# A nanobody at the helices and strand of a thioesterase

The starting design was a 118-residue nanobody, modelled with all three of its CDR loops against a thioesterase from unclassified Betaproteobacteria.

Target sequence: MEATEKKLIWSQKLIVRWSDLDANGHVNNAVFFTYYEQSRIDWLQSIIGQTTPDGYGAVVKKTSCTYLQPVNYPATLDIKLFVGKAGRTSFPTYSEIWTAKSSPEKVAEGDAIMVWVNRETGKPHALPDFLRELLVS

Starting nanobody: QVQLQESGGGLVQAGGSLRLSCAASGTDFIIPFMGWYRQAPGKERELVAGIRYGGSTRYADSVKSRFTISRDNAKNTVYLQMNSLKPEDTAVYYCAAISFIQGKIIYWGQGTQVTVSS

Computed backbone of the complex, before any changes:
Amino acid sequence: MEATEKKLIWSQKLIVRWSDLDANGHVNNAVFFTYYEQSRIDWLQSIIGQTTPDGYGAVVKKTSCTYLQPVNYPATLDIKLFVGKAGRTSFPTYSEIWTAKSSPEKVAEGDAIMVWVNRETGKPHALPDFLRELLVS
Amino acid sequence: QVQLQESGGGLVQAGGSLRLSCAASGTDFIIPFMGWYRQAPGKERELVAGIRYGGSTRYADSVKSRFTISRDNAKNTVYLQMNSLKPEDTAVYYCAAISFIQGKIIYWGQGTQVTVSS
């Protein structure tokens, strides 16, 4: 059994929009990735401000979603963002989306591999020390 | 519970300098934002300077170029170097910290008095 060490770093509420739905009245599968993206962006902004004081930032290399329950409208969801062990230029994030009810139920899990890049050149760059200190060691 | 301990306030002549410190304790989690607010008699509390964990800063217009905020992430401590002080800088200065682990929560220090005499 592989235990993945991860660290909760961010929580926020998410309000499902009418435009998030597919024709069957459920949140579109692809839209879940925008929820994960927004939470990563909000977290990074809380740490470093706007995307890049020096022209650097994180981009997604790989991302996935596991769908556990359909989500209807209207709904308010809770998203939790975790980080894992850093690589040289990369780090994993793990997200969970839960119903915002008194007995919360998990509706999805989302993972991403993030890479620190120079936004002008697109080239990977070593994680800055402050970011390494936030991650799992 | 996050607790903030300020130090470094006092009485200083106009044109002088002070350095405020604020150490956060009572938590193992990272504090994304730390900063200083001030409140003069009869006025509302206003942001003076803030600094994010990654080092980016912001300043009130009235203090830019005179005040410098910095932080030591290993010690969870924020510093405010205040130079060229003016009587209008007289206020109680409050340390603030903002966490987002369980939603947005703002923690406040007890405040330290800064008095600038002319």

Residues are numbered sequentially along each chain, not by an antibody scheme. All structures and binding outcomes here were computed, and none has been measured.

In CDR1, Ile30 touched the target's Leu134, and Pro32 rested on its helical Ser46 and Ile47. In CDR2, Arg52 lay along target residues Ser46 to Gly49 and hydrogen-bonded to the backbone of Gln45. Tyr53 met the target's Ile47, Phe130 and Leu134 and hydrogen-bonded to Glu133, while Gly54 made a backbone hydrogen bond with Ile47. CDR3 reached a target strand: Phe100 leaned on Trp10 and nearby Ser46, Ile101 covered Leu8 and Ile9, and both used their backbones to bond with Ser11.

Each variant made one change to the incumbent, the best design up to that point.

## Position 103 and the CDR2 loop

For Gly103Ala, the predicted binding verdict was unfavorable. The binder's Gly103, in CDR3, had only grazed the target's Ser11. With alanine there, the complex could not be placed with confidence, so the structural cause remained uncertain. The starting design stayed the incumbent.

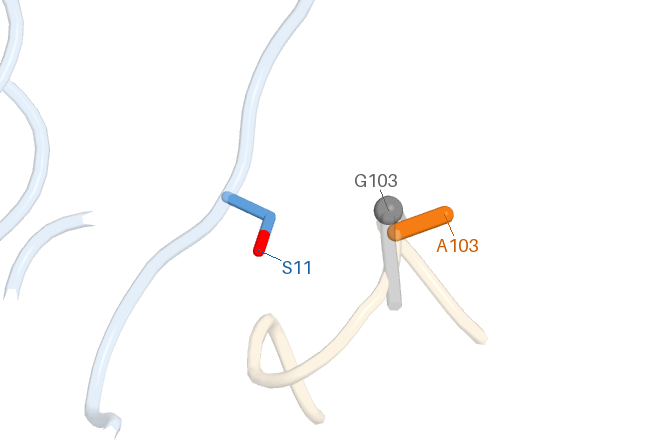
Gly103Ala near the target's Ser11, with the old side chain in gray, the new one in orange and target residues in blue. The close-ups each come from a single predicted structure, whose polar contacts are dashed; the discussion ignores those that don't recur across predictions.

Here is what Gly54Ser did in the model: it raised affinity. Serine kept glycine's backbone hydrogen bond with the target's Ile47 and added another from its hydroxyl to that residue's backbone. It also touched the target's Ile47, Ile48 and Phe130. Nearby in the binder, Tyr53 settled against Glu133, while Arg52 no longer rested on Ser46. A small hydroxyl-bearing side chain seemed well suited to a spot where the helix offered a backbone partner. Ser54 was carried forward.

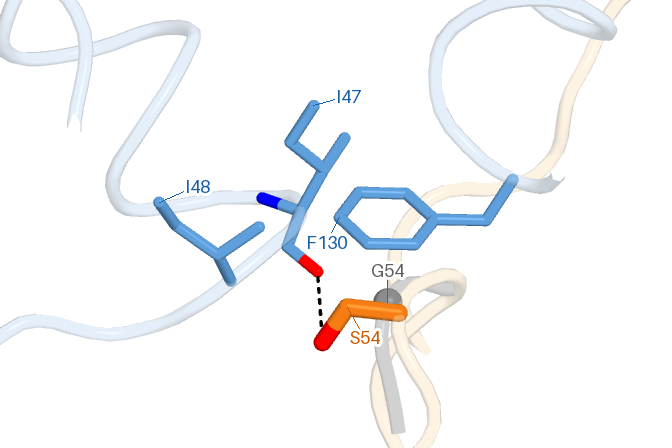
Gly54Ser beside the target's Ile47, Ile48 and Phe130.

Arg52Tyr was expected to improve binding greatly. In the incumbent, arginine hydrogen-bonded to the backbone of the target's Gln45 and Ser46 and lay over Ile47, Ile48 and Gly49. Tyrosine gave up those bonds but covered the whole stretch from Ser46 to Gly49. A broad, rigid ring probably suited this largely nonpolar surface better than a flexible, charged chain. Tyr52 joined Ser54 in the new incumbent.

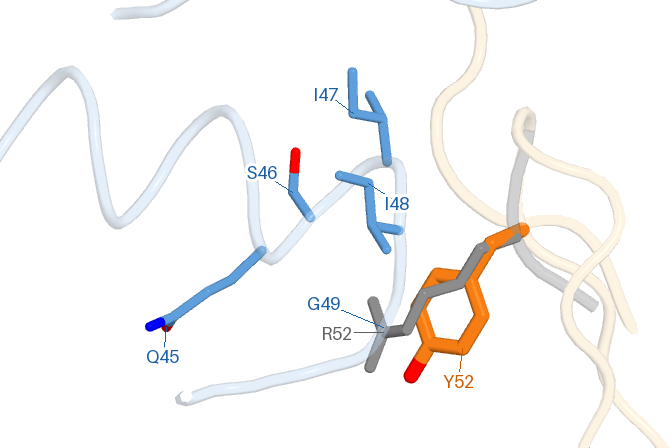
Arg52Tyr along the target's Gln45, Ser46, Ile47, Ile48 and Gly49.

Our calculations indicated that the reversion Ser54Gly disfavored complex formation. The backbone bond with the target's Ile47 survived, but the hydroxyl's bond disappeared, along with the contacts to Ile48 and Phe130. Serine's predicted advantage thus held with either arginine or tyrosine at binder position 52, and it stayed.

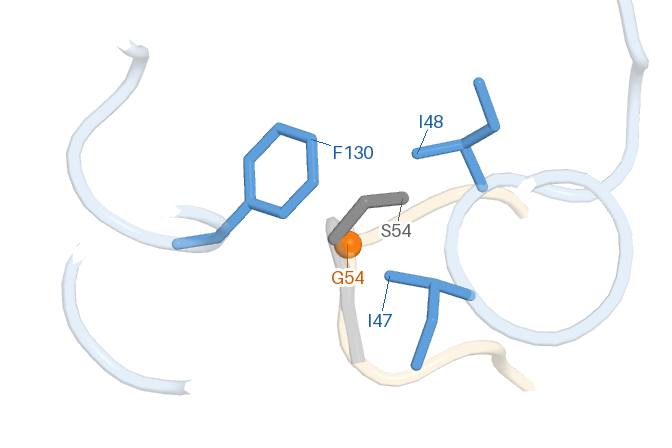
Ser54Gly beside the target's Ile47, Ile48 and Phe130.

## CDR3 at the strand and Pro32 at the helix

Relative to the incumbent, which now carried Tyr52 and Ser54, Gly103Ala sharply weakened the predicted association. Glycine's light touch on the target's Ser11 gave way to no consistent contact at all. Elsewhere, the binder's Phe100 lost its backbone bond with Ser11, Ile101 left Leu8, and Pro32 left Ile47. Glycine can adopt backbone angles that are costly for other residues, so even an added methyl group may have reshaped the loop. The change was dropped.

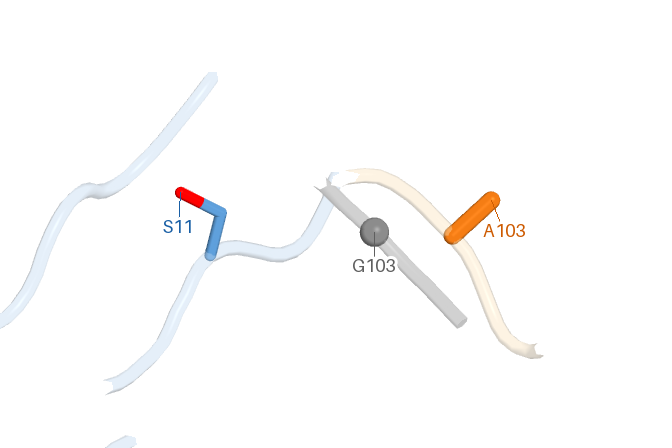
Gly103Ala near the target's Ser11.

With Pro32Asn, the computed verdict was strongly unfavorable. Proline had sat against the target's Ser46 and Ile47, but the asparagine variant yielded no trustworthy arrangement from which to read new contacts. A polar amide may be a poor substitute beside an isoleucine, and CDR1 may also have missed the stiffness of proline's ring. Pro32 remained.

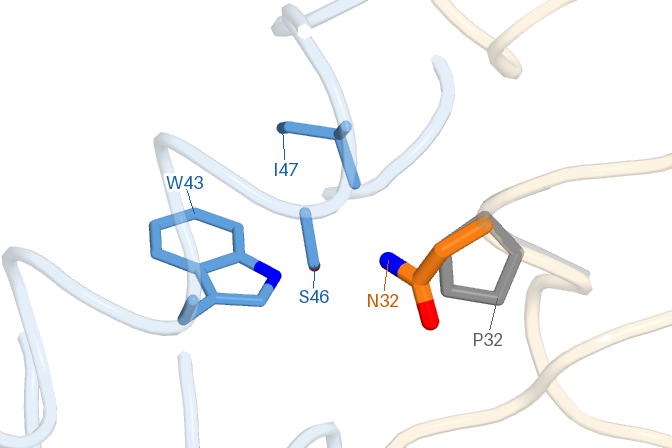
Pro32Asn near the target's Trp43, Ser46 and Ile47, with the variant laid onto the earlier design's pose.

In the model, Gly103Tyr lowered affinity by a wide margin. Where glycine had brushed the target's Ser11, the large ring found no lasting partner. The binder's Ile101 gained a backbone-to-backbone bond with Ser11, but Phe100 lost its own, and the contacts of Ile101 with Leu8 and Pro32 with Ile47 vanished. As with alanine, the cost appeared to fall on other residues, and glycine was kept.

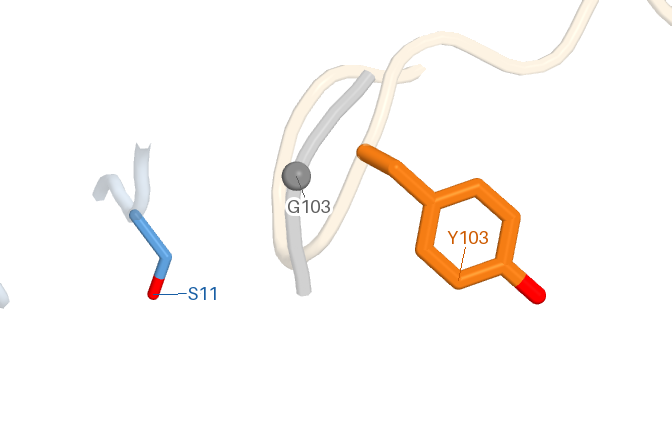
Gly103Tyr near the target's Ser11.

Phe100Leu was expected to weaken binding. Leucine still reached the target's Trp10 and Ser46, but the backbone bond with Ser11 was gone. The binder also lost the contacts of Pro32 with Ile47, Tyr52 with Ser46, and Ile101 with Leu8. Being hydrophobic was apparently not enough here: phenylalanine's flat ring may have seated CDR3 against the tryptophan in a way that a branched chain could not. Phe100 stayed.

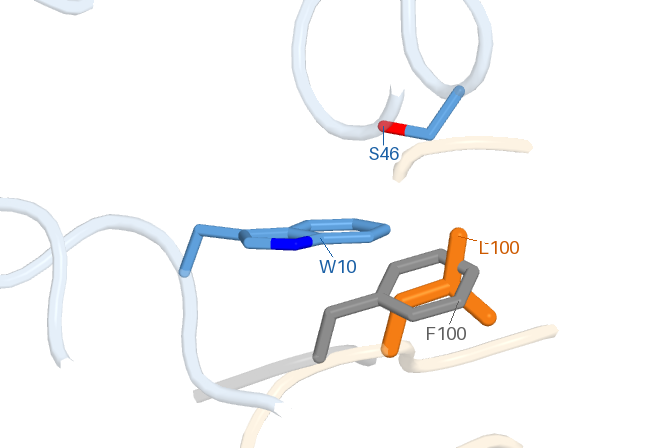
Phe100Leu against the target's Trp10 and Ser46.

Our calculations indicated that Gly103Arg strongly disfavored the complex. Arginine replaced glycine's marginal contact with the target's Ser11 with nothing stable, and the binder's Tyr53 lost touch with Ile47. Those small differences did not explain so large a drop, although a loop that depends on glycine would be consistent with it. The incumbent was unchanged.

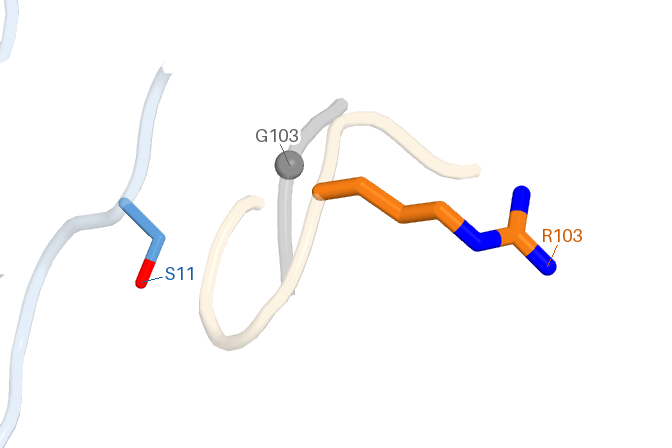
Gly103Arg near the target's Ser11.

## Positions 52 and 103

Compared with the incumbent, Tyr52Val greatly weakened the modelled association. Valine still touched the target's Ile47, Ile48 and Gly49 but no longer reached Ser46, and the binder's Ser54 lost contact with Ile48. Taken with the arginine result, this suggested that the site rewarded the broad face of a ring, which neither a short nonpolar side chain nor a long charged one supplied. Tyr52 was retained.

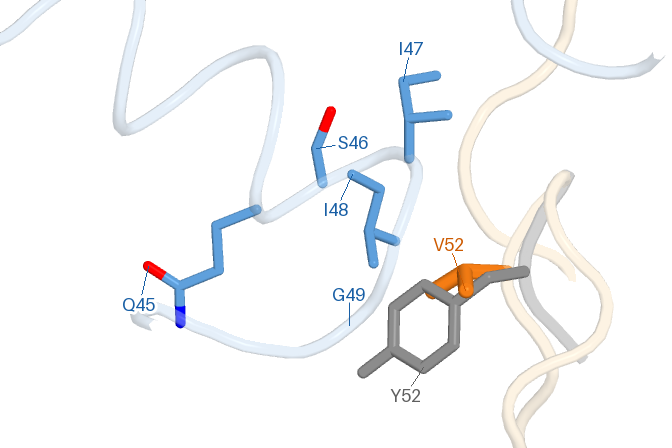
Tyr52Val along the target's Gln45, Ser46, Ile47, Ile48 and Gly49.

The predicted verdict on Gly103His was heavily unfavorable. Histidine did not hold glycine's faint contact with the target's Ser11 or establish another. The binder's Phe100 again lost its backbone bond with Ser11, while Pro32 parted from Ile47 and Tyr52 from Ser46. Small, aromatic and charged replacements had now all fared poorly, which pointed to a need for glycine's backbone freedom or minimal size. Gly103 stayed.

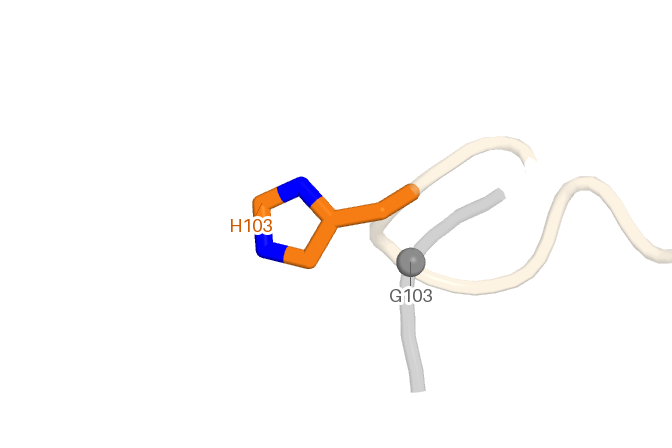
Gly103His, with the old binder laid onto the new pose and no target residue close enough to be drawn.

## CDR1 between the strand and the helices

Pro32Leu lowered the computed affinity. Leucine kept proline's contacts with the target's Ser46 and Ile47 and extended to Trp10 and Leu134. In the binder's CDR2, Ser54 gained a contact with Ile47 while Tyr53 lost one. The wider reach did not account for the outcome. Since both polar asparagine and nonpolar leucine fell short, proline's compact shape and backbone restraint were plausibly what mattered, and it was kept.

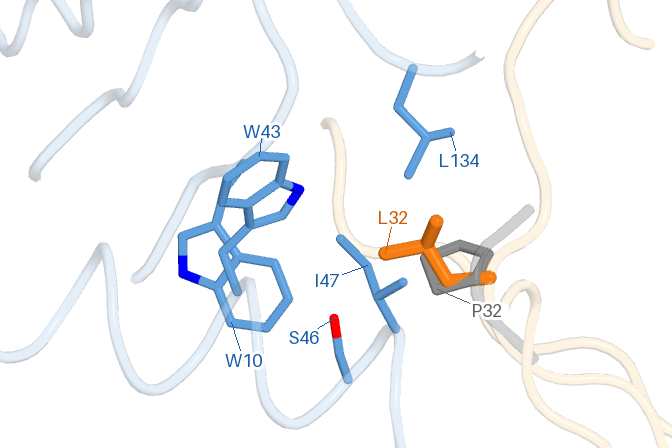
Pro32Leu among the target's Trp10, Trp43, Ser46, Ile47 and Leu134.

Ile30Tyr was expected to improve binding. Isoleucine had touched only the target's Leu134. Tyrosine kept that contact, added Ile9 and Ile47, and hydrogen-bonded to both the backbone of Ile9 and the side chain of Trp43. One residue now linked the target's strand with both helices. The gain probably came from a ring long enough to span these nonpolar residues, tipped with a hydroxyl that could both donate and accept a hydrogen bond. This variant became the incumbent.

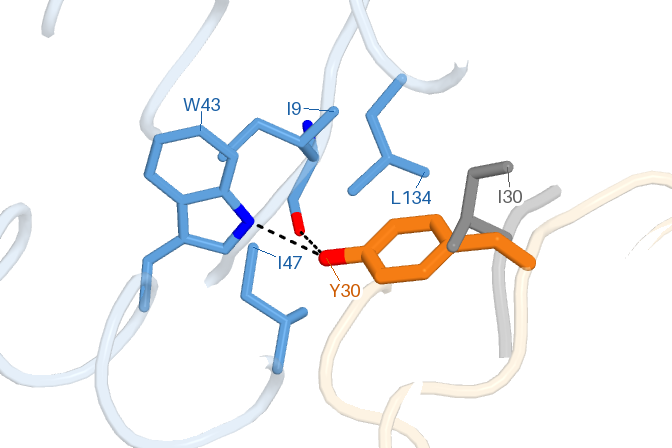
Ile30Tyr among the target's Ile9, Trp43, Ile47 and Leu134.

## CDR2 along the helix

Our calculations indicated that the reversion Tyr52Arg, made with Tyr30 in place, disfavored complex formation. Arginine matched tyrosine's contacts with the target's Ile47, Ile48 and Gly49 and restored the bonds to the Gln45 and Ser46 backbone. However, the binder's Pro32 left Ile47, Tyr53 lost a backbone bond with Ile47, and Ser56 lost a bond to the backbone of Ile48. The ring may have helped position its neighbors as well as covering the helix. Tyr52 stayed.

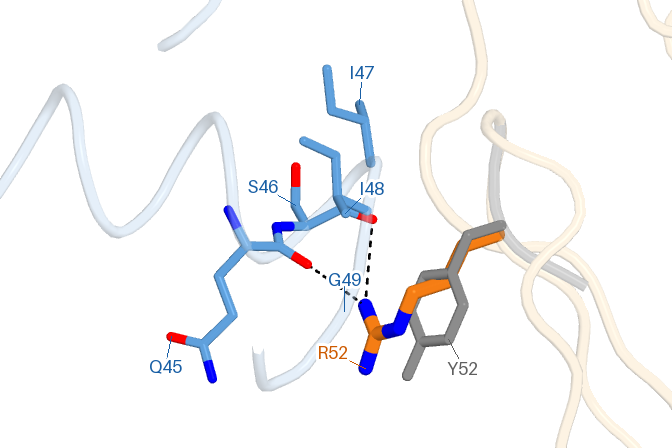
Tyr52Arg along the target's Gln45, Ser46, Ile47, Ile48 and Gly49.

Against the incumbent, Ser54Tyr weakened the predicted association considerably. Tyrosine preserved the backbone bond with the target's Ile47 and the contacts with Ile48 and Phe130, but lacked serine's side-chain hydrogen bond. The binder's Tyr53 also lost Phe130. Glycine had lacked that same bond, so the site seemed to want a hydroxyl close to the main chain, and tyrosine's bulk may have further crowded its neighbor. Ser54 was retained.

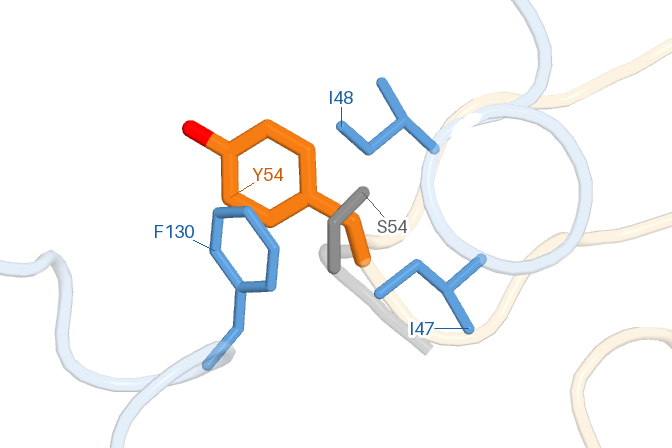
Ser54Tyr beside the target's Ile47, Ile48 and Phe130.

## What this target wants from a binder

The best design combined Ile30Tyr, Arg52Tyr and Gly54Ser. Its interface was modelled with confidence, and it was predicted to bind far better than the starting nanobody.

Final nanobody: QVQLQESGGGLVQAGGSLRLSCAASGTDFYIPFMGWYRQAPGKERELVAGIYYSGSTRYADSVKSRFTISRDNAKNTVYLQMNSLKPEDTAVYYCAAISFIQGKIIYWGQGTQVTVSS

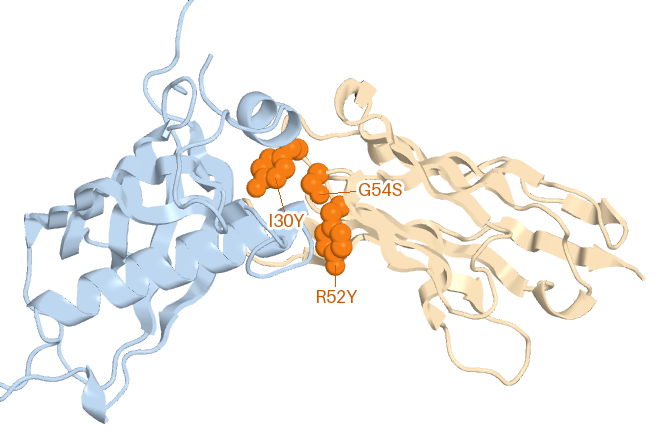
The whole final complex, with the target in pale blue, the binder in pale orange and the side chains that differ from the start as orange spheres.

The predictions favored a binder gathered around the target's Ile47. They preferred tyrosine at binder position 30 to bridge strand and helices, proline at 32 against Ser46 and Ile47, tyrosine at 52 over Ile47 to Gly49, and serine at 54 to bond with the helix backbone. At the strand, they favored aromatic Phe100 against Trp10, with glycine at 103 apparently preserving the loop's fit. The binder's Tyr53, Ser56 and Ile101 also contacted the target but were never varied.

The predictions argued against replacing Gly103 or Pro32, putting arginine or valine at 52, using glycine or a bulky ring at 54, and trading Phe100 for leucine. Extra contacts from one residue were no guarantee of a better design, and the favored side chains were those that fit their own site while leaving their neighbors well seated.